Interviewer: The target is a YbaB/EbfC family DNA-binding protein from Nonomuraea deserti: MAVSEPDAAIGRLESLTGTGESPGGRARAVVSAGGLVEEISLGPRAMRMTSQELTAEVLAAVEGARTDERRKAQQVMSEALGEAIAPDELDPDKVAARLARMLASVEALRPSGQV

The starting minibinder is: MNFEDLSPAAQEFYREREGLVSLLRAILKGQGVSDDDIDDAVRVFLEERAKNPDATIIIRVRDGRIFVEVEN

Backbone model:
């Protein structure tokens, strides 16, 4: 294969996790690449909340985890672009095209319809 | 899910937590977990919550499999 840096970045993206907690710390979530939920944890105080409150806590934890994963993925992509492009070849069109391609790959991993 | 198979305490927790159960089912189904596995995981979650009111209960998904764990 002629280019290994995009493959290495994809591997780093696939191994990332994001973590989120609800504001009260009663619900916690971990997501992996594409926002897939790997873990939902509910502490004892979570079970004394109303169903509506608890649902909101879980959604907040999942959303927080997805935001955290997305932020880490953006950092991986930023580092990969810097490594793939020599400092004296900062052509804006080339950088933009490479970023768009990497972003499209990350978007394809995400579940549709999520918040 | 077979509601009748739940203990009375778990049935009561389920009635009080229908919204949460619906959300958990939706998340798991959206990840391709089978309805049977989801039903089993929800049942275990409800029963463990009923037995362990002071514990943290963790639902994990790995390779399309669900694990329900209790953490003191």
């Amino acid at each position: 294969m002629a280019v290994s840096e995009p493959d290495a970045a994809i591997g780093r993206l696939e191994s990332l996790t994001g973590t989120g907690e609800s504001p009260g710390g009663r619900a916690r979530a971990v997501v992996s690449a594409g926002g897939l939920v790997e873990e939902i944890s509910l502490g004892p105080r979570a079970m004394r909340m109303t169903s509506q409150e608890l649902t909101a806590e879980v959604l907040a934890a999942v959303e927080g985890a997805r935001t955290d994963e997305r932020r880490k993925a953006q950092q991986v992509m930023s580092e990969a672009l810097g490594e793939a492009i020599a400092p004296d070849e900062l052509d804006p069109d080339k950088v933009a095209a490479r970023l768009a391609r990497m972003l499209a790959s990350v978007e394809a991993l995400r579940p549709s319809g999520q918040v | 899910m077979n509601f009748e198979d739940l203990s009375p305490a778990a049935q009561e927790f389920y009635r009080e937590r229908e919204g949460l159960v619906s959300l958990l089912r939706a998340i798991l189904k959206g990840q391709g977990v089978s309805d049977d596995d989801i039903d089993d995981a929800v049942r275990v979650f409800l029963e463990e919550r009923a037995k362990n009111p002071d514990a943290t209960i963790i639902i994990r998904v790995r390779d399309g499999r669900i694990f329900v764990e209790v953490e003191n």

Designer: All structures and outcomes here are model predictions, untested by experiment.

Interviewer: Imagine the binder with E to Q at position 16, R to K at 17, A to S at 55 and I to P at 57. How does affinity compare?

Designer: Predicted affinity is far lower. Binder K17 keeps arginine's hydrogen bonds, but F45 loses target L42. P57 still bonds to L42's backbone, yet proline lacks an amide hydrogen and may strain the binder's strand. The starting design remains our template.

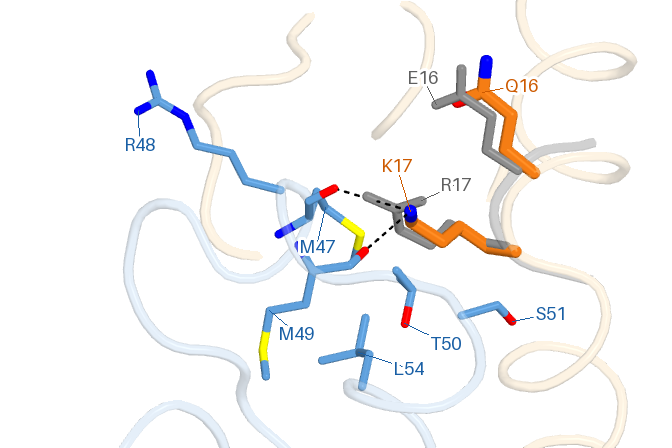
R to K at 17 and E to Q at 16 near target M47, M49 and S51, with old side chains gray, new ones orange and target residues blue. The close-ups each come from a single predicted structure, whose polar contacts are dashed; the text follows the consensus of the predictions, so the two can differ.

Interviewer: Is the binder stronger with R to Y at 49, I to L at 59, R to E at 60 and V to T at 61?

Designer: No, it's predicted weaker. Binder Y49 and T61 add hydrogen bonds, but position 60 trades its salt bridge with target E39 for like charges side by side. That repulsion plausibly outweighs the gains.

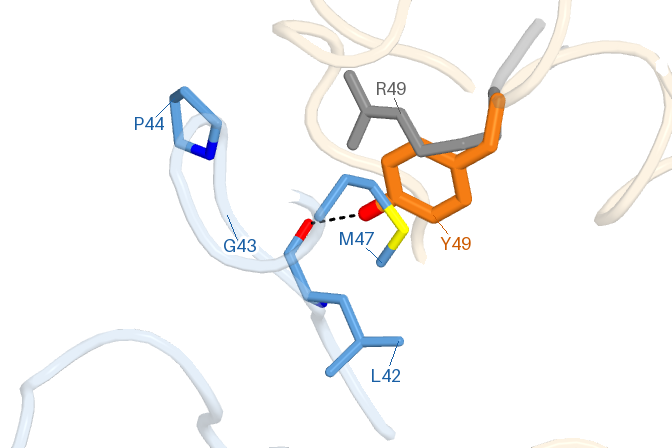
R to Y at 49 near target L42 and M47.

Interviewer: Does R to M at 17, R to A at 43, I to L at 57 and V to I at 61 outperform the template?

Designer: No, predicted performance is on par. Binder M17 gives up hydrogen bonds to the backbone of target M47 and M49, while I61 gains hydrophobic contact with target V37. These may offset each other. L57 preserves the strand pairing.

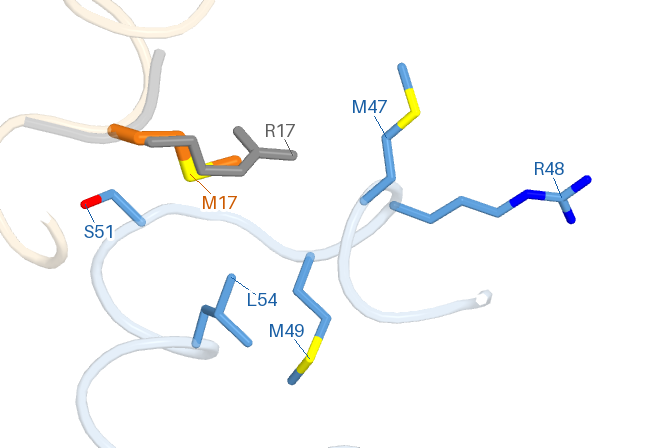
R to M at 17 near target M47, M49 and S51.

Interviewer: Your verdict on E to A at 16 with R to K at 60?

Designer: Tighter, by prediction, so this becomes the template. Small, helix-friendly A16 settles against target S51, which glutamate only grazed. K60 still touches target E39, without the salt bridge. Binder R17 and G19 lose hydrogen bonds, while I27 gains one to target R66 and L28 meets target V37. The helix may be seated better, though neither mutation is isolated.

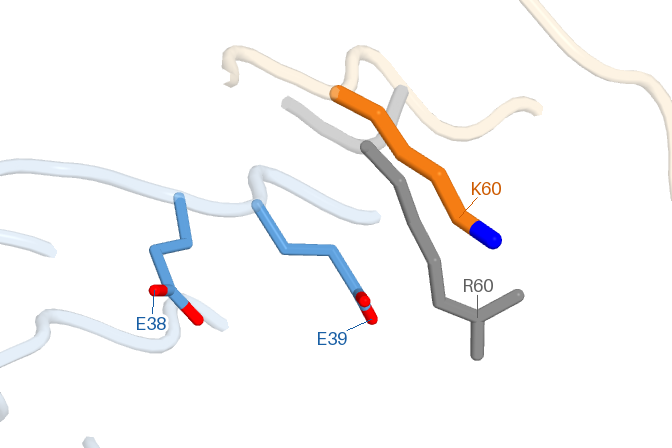
R to K at 60 near target E38 and E39.

Interviewer: Do Q to N at 31 and V to I at 33 reduce the hold?

Designer: Yes, the predicted hold is reduced. Binder N31, in a loop, keeps the hydrogen bond to target V37 but no longer lies against L36 and V37, probably because it is shorter. Position 33 makes no lasting contact either way.

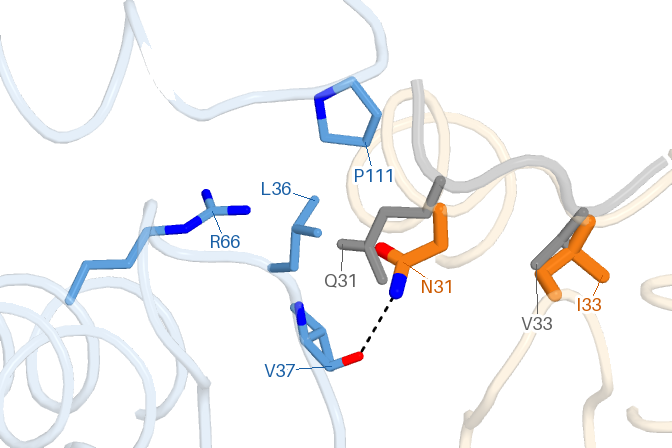
Q to N at 31 and V to I at 33 near target L36 and V37.

Interviewer: How does affinity compare with T to A at 56 and K to L at 60?

Designer: It's predicted to be comparable, so the template stays. Binder A56 only brushes target G43, where threonine sat snugly. L60 still rests against target E39, suggesting that a positive charge is optional there.

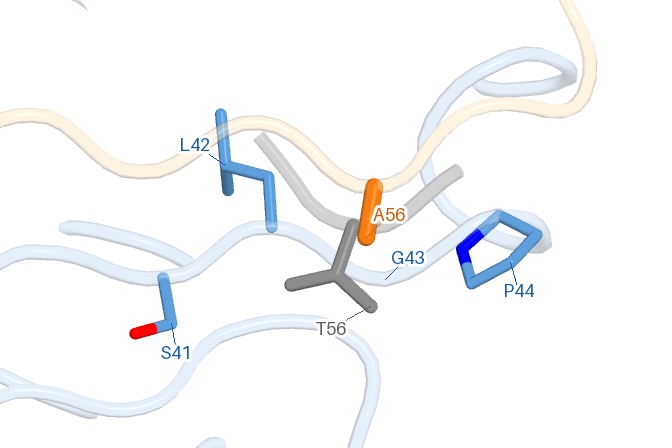
T to A at 56 near target L42, G43 and P44.

Interviewer: Is it stronger with L to P at 20 and L to Y at 23?

Designer: No, it's predicted far weaker. Binder L23 nestles against T55, V58 and L59 on the target's helix, and tyrosine retains only L59. P20 touches target T55, but proline probably distorts the binder's helix. Either could be responsible.

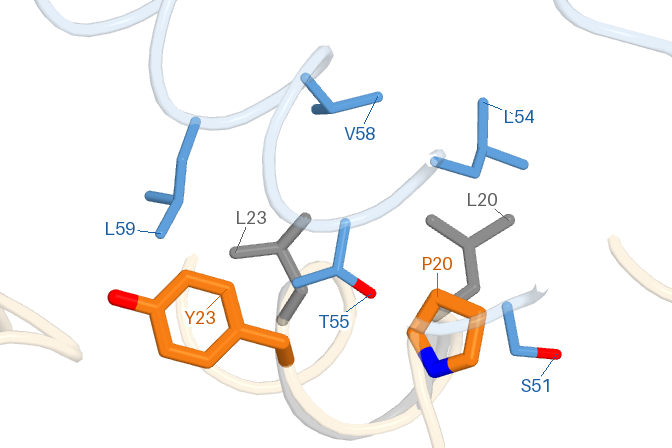
L to Y at 23 and L to P at 20 near target T55, V58 and L59.

Interviewer: Does D to E at 35 with K to R at 60 beat the template?

Designer: No, they're on par in the prediction. Binder position 35 stays off the interface. R60 restores the salt bridge to target E39 without evident benefit, hinting that the earlier gain owes more to A16 than to lysine.

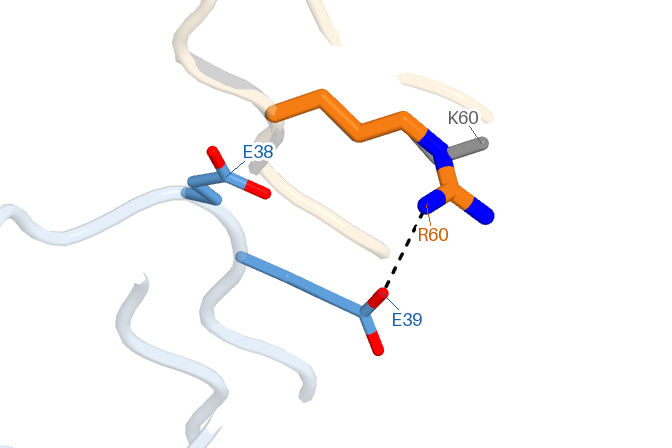
K to R at 60 near target E38 and E39.

Interviewer: Tighter, looser or the same with A to L at 55 and I to V at 59?

Designer: The same, as modelled. Binder L55 merely skims the target around P44. V59 keeps the backbone hydrogen bond to target I40, as suits another hydrophobic, strand-friendly residue.

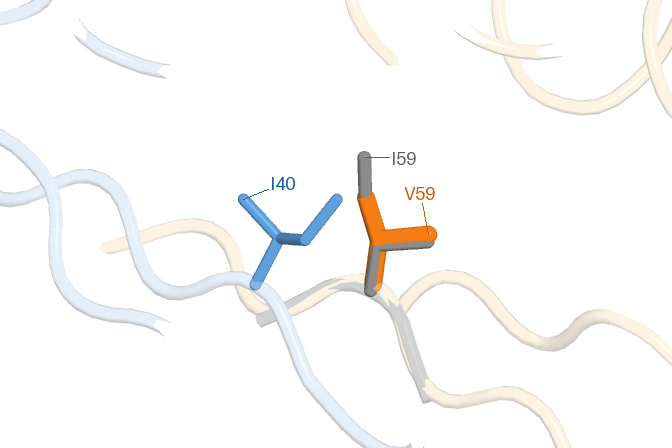
I to V at 59 near target I40.

Interviewer: Do L to H at 23 and F to T at 45 loosen the hold?

Designer: No, the predicted hold is unaffected. Binder H23 keeps target T55 and L59 but loses V58, and T45 gives up most of phenylalanine's hydrophobic contact. New contacts, from binder E12 to target S51 and binder I27 to target L59, may compensate.

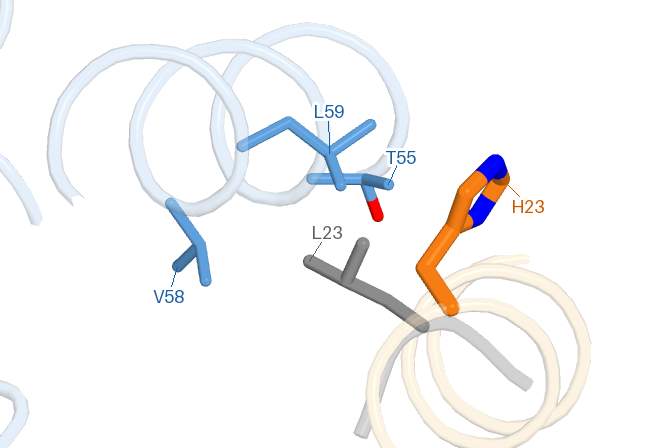
L to H at 23 near target T55, V58 and L59.

Interviewer: Imagine I to F at 27, D to Y at 54, I to V at 57 and I to T at 59. What happens to affinity?

Designer: Predicted affinity is far lower, and the binder can't be placed reliably. Its I27 sat against target V62, where a ring may be too bulky, and polar T59 could unsettle the pairing strand. Both ideas are speculative.

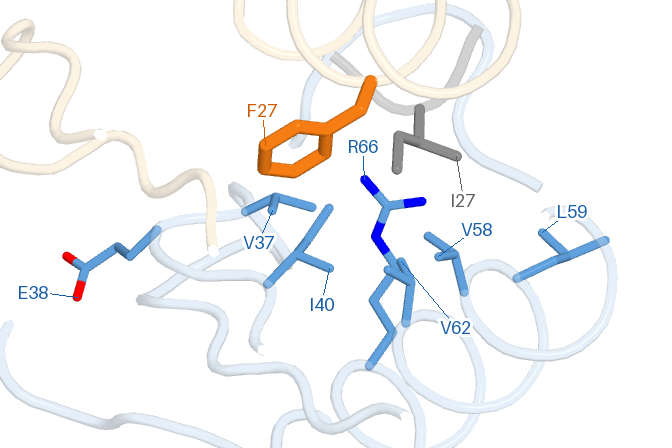
I to F at 27, overlaid on the template's pose, near target V62 and R66.

Interviewer: Is it stronger with L to N at 20, L to Y at 23, A to V at 55 and I to S at 57?

Designer: No, it's predicted far weaker, with no dependable binding arrangement. Binder positions 20 and 57, near target L54 and L42 in the template, turn polar, which may undermine both helix and strand. Tyrosine at 23 again appears only alongside other mutations.

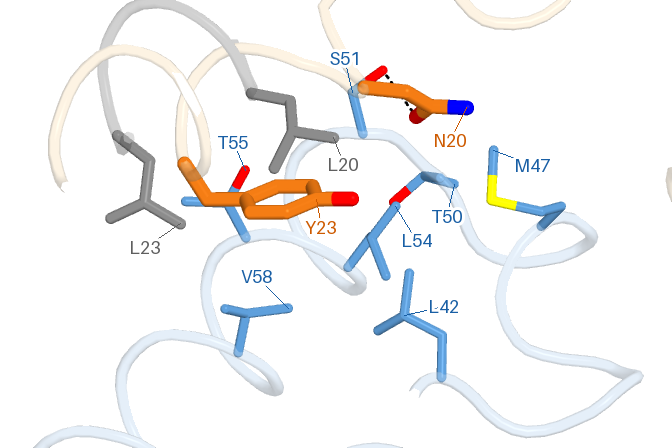
L to Y at 23 and L to N at 20 near target L54, T55 and V58.

Interviewer: Does P to A at 53 with V to I at 61 outperform the template?

Designer: No, computed performance is level. Binder A53 meets target M47, and I61 adds contact with target V37 and E38 while keeping its backbone bond. The extra contact brings no apparent gain.

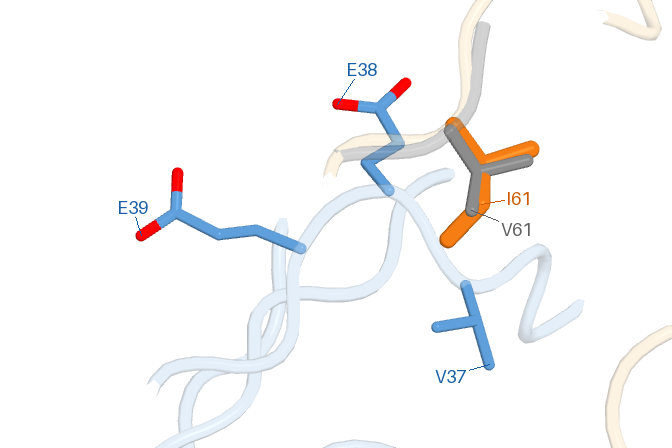
V to I at 61 near target V37 and E38.

Interviewer: Your verdict on A to L at 16, Q to I at 31, F to W at 45 and I to Q at 58?

Designer: Far looser, by prediction. Binder I31 can't make glutamine's hydrogen bond and loses target V37. L16 reaches target L54 as W45 loses it, and Q58 swaps close packing for a hydrogen bond to target E39. I suspect position 31, though it isn't isolated.

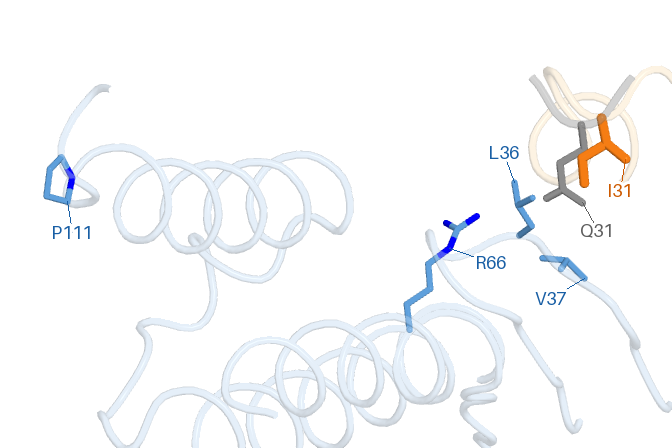
Q to I at 31 near target L36 and V37.

Interviewer: Do R to M at 17, G to H at 19, D to E at 37 and D to N at 54 reduce the hold?

Designer: No, the predicted hold becomes firmer, and this is the new template. Binder G19 hardly reached the target, whereas histidine hydrogen-bonds to target S51 and lies against S51 and Q52. Replacing glycine may also steady the helix. The other mutated positions make little or no contact, so H19 is the likeliest contributor, though unproven.

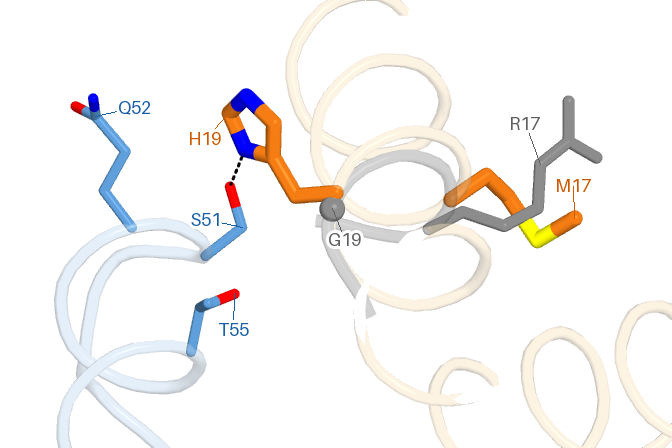
G to H at 19 and R to M at 17 near target S51 and Q52.

Interviewer: How does affinity compare with E to R at 12, N to L at 52, I to M at 57 and I to R at 59?

Designer: It's predicted far lower, with no trustworthy placement. Binder I57 and I59 paired with target L42 and I40. A charged arginine may fit that hydrophobic stretch poorly, but there are no contacts to confirm it.

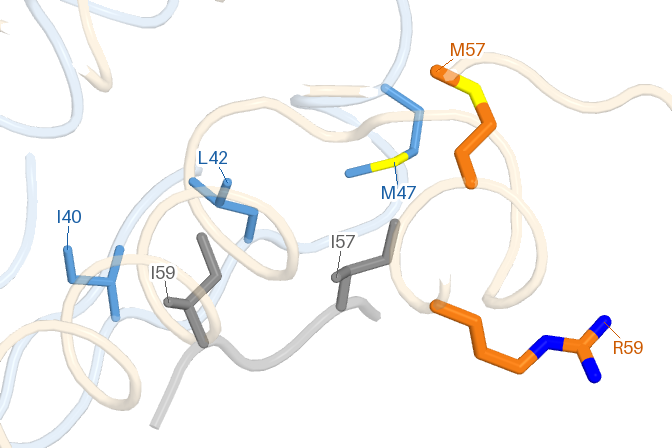
I to M at 57 and I to R at 59, overlaid on the template's pose, near target I40, L42 and M47.

Interviewer: Is it stronger with A to P at 16 and A to V at 55?

Designer: No, it's predicted weaker. Binder V55 only grazes the target, as alanine did. P16 gains a backbone hydrogen bond to target S51, but binder I27, F45 and I57 lose their respective contacts with target R66, L54 and M47. Proline may shift the helix.

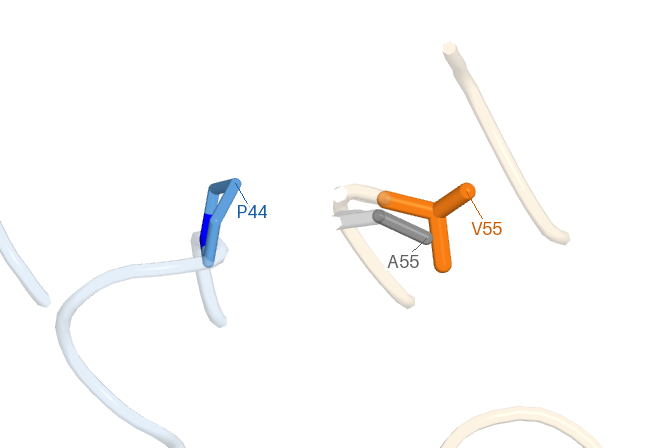
A to V at 55 near target P44.

Interviewer: Which design is best overall?

Designer: The current template, carrying A16, M17, H19, E37, N54 and K60, is predicted to bind far better than the start: MNFEDLSPAAQEFYRAMEHLVSLLRAILKGQGVSDDEIDDAVRVFLEERAKNPNATIIIKVRDGRIFVEVEN

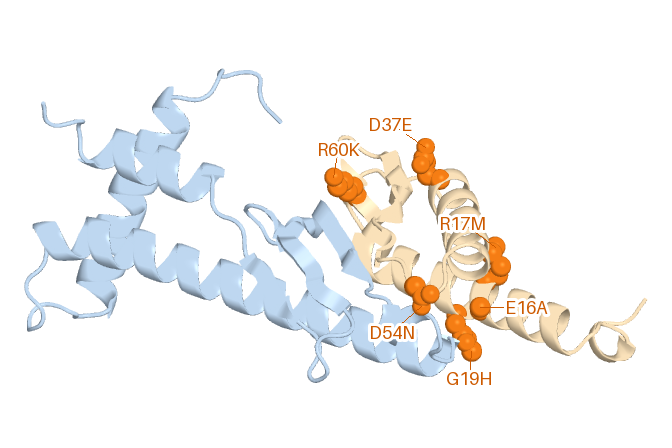
The final complex, with target pale blue, binder pale orange and side chains that differ from the start as orange spheres.

Interviewer: What does this target want from a binder?

Designer: The predictions favor a strand whose backbone at binder positions 57, 59 and 61 pairs with target L42, I40 and E38. Aliphatic side chains suit it: I or L at 57, I or V at 59 and 61. Beside target E39, binder position 60 accepts K, R or L.

On the binder's helix, they favor alanine at 16 and histidine at 19, near target S51, then leucines at 20 and 23 against target L54 through L59, though 23 tolerates histidine. Binder I27, L28 and Q31 complete the interface at target R66, V37 and L36, with glutamine supplying both reach and a hydrogen bond.

They disfavor prolines in the helix or strand, polar residues at 20, 57 or 59, large rings such as Y23 or F27, glutamate at 60 and replacing Q31. Each warning is an inference from candidates with several mutations.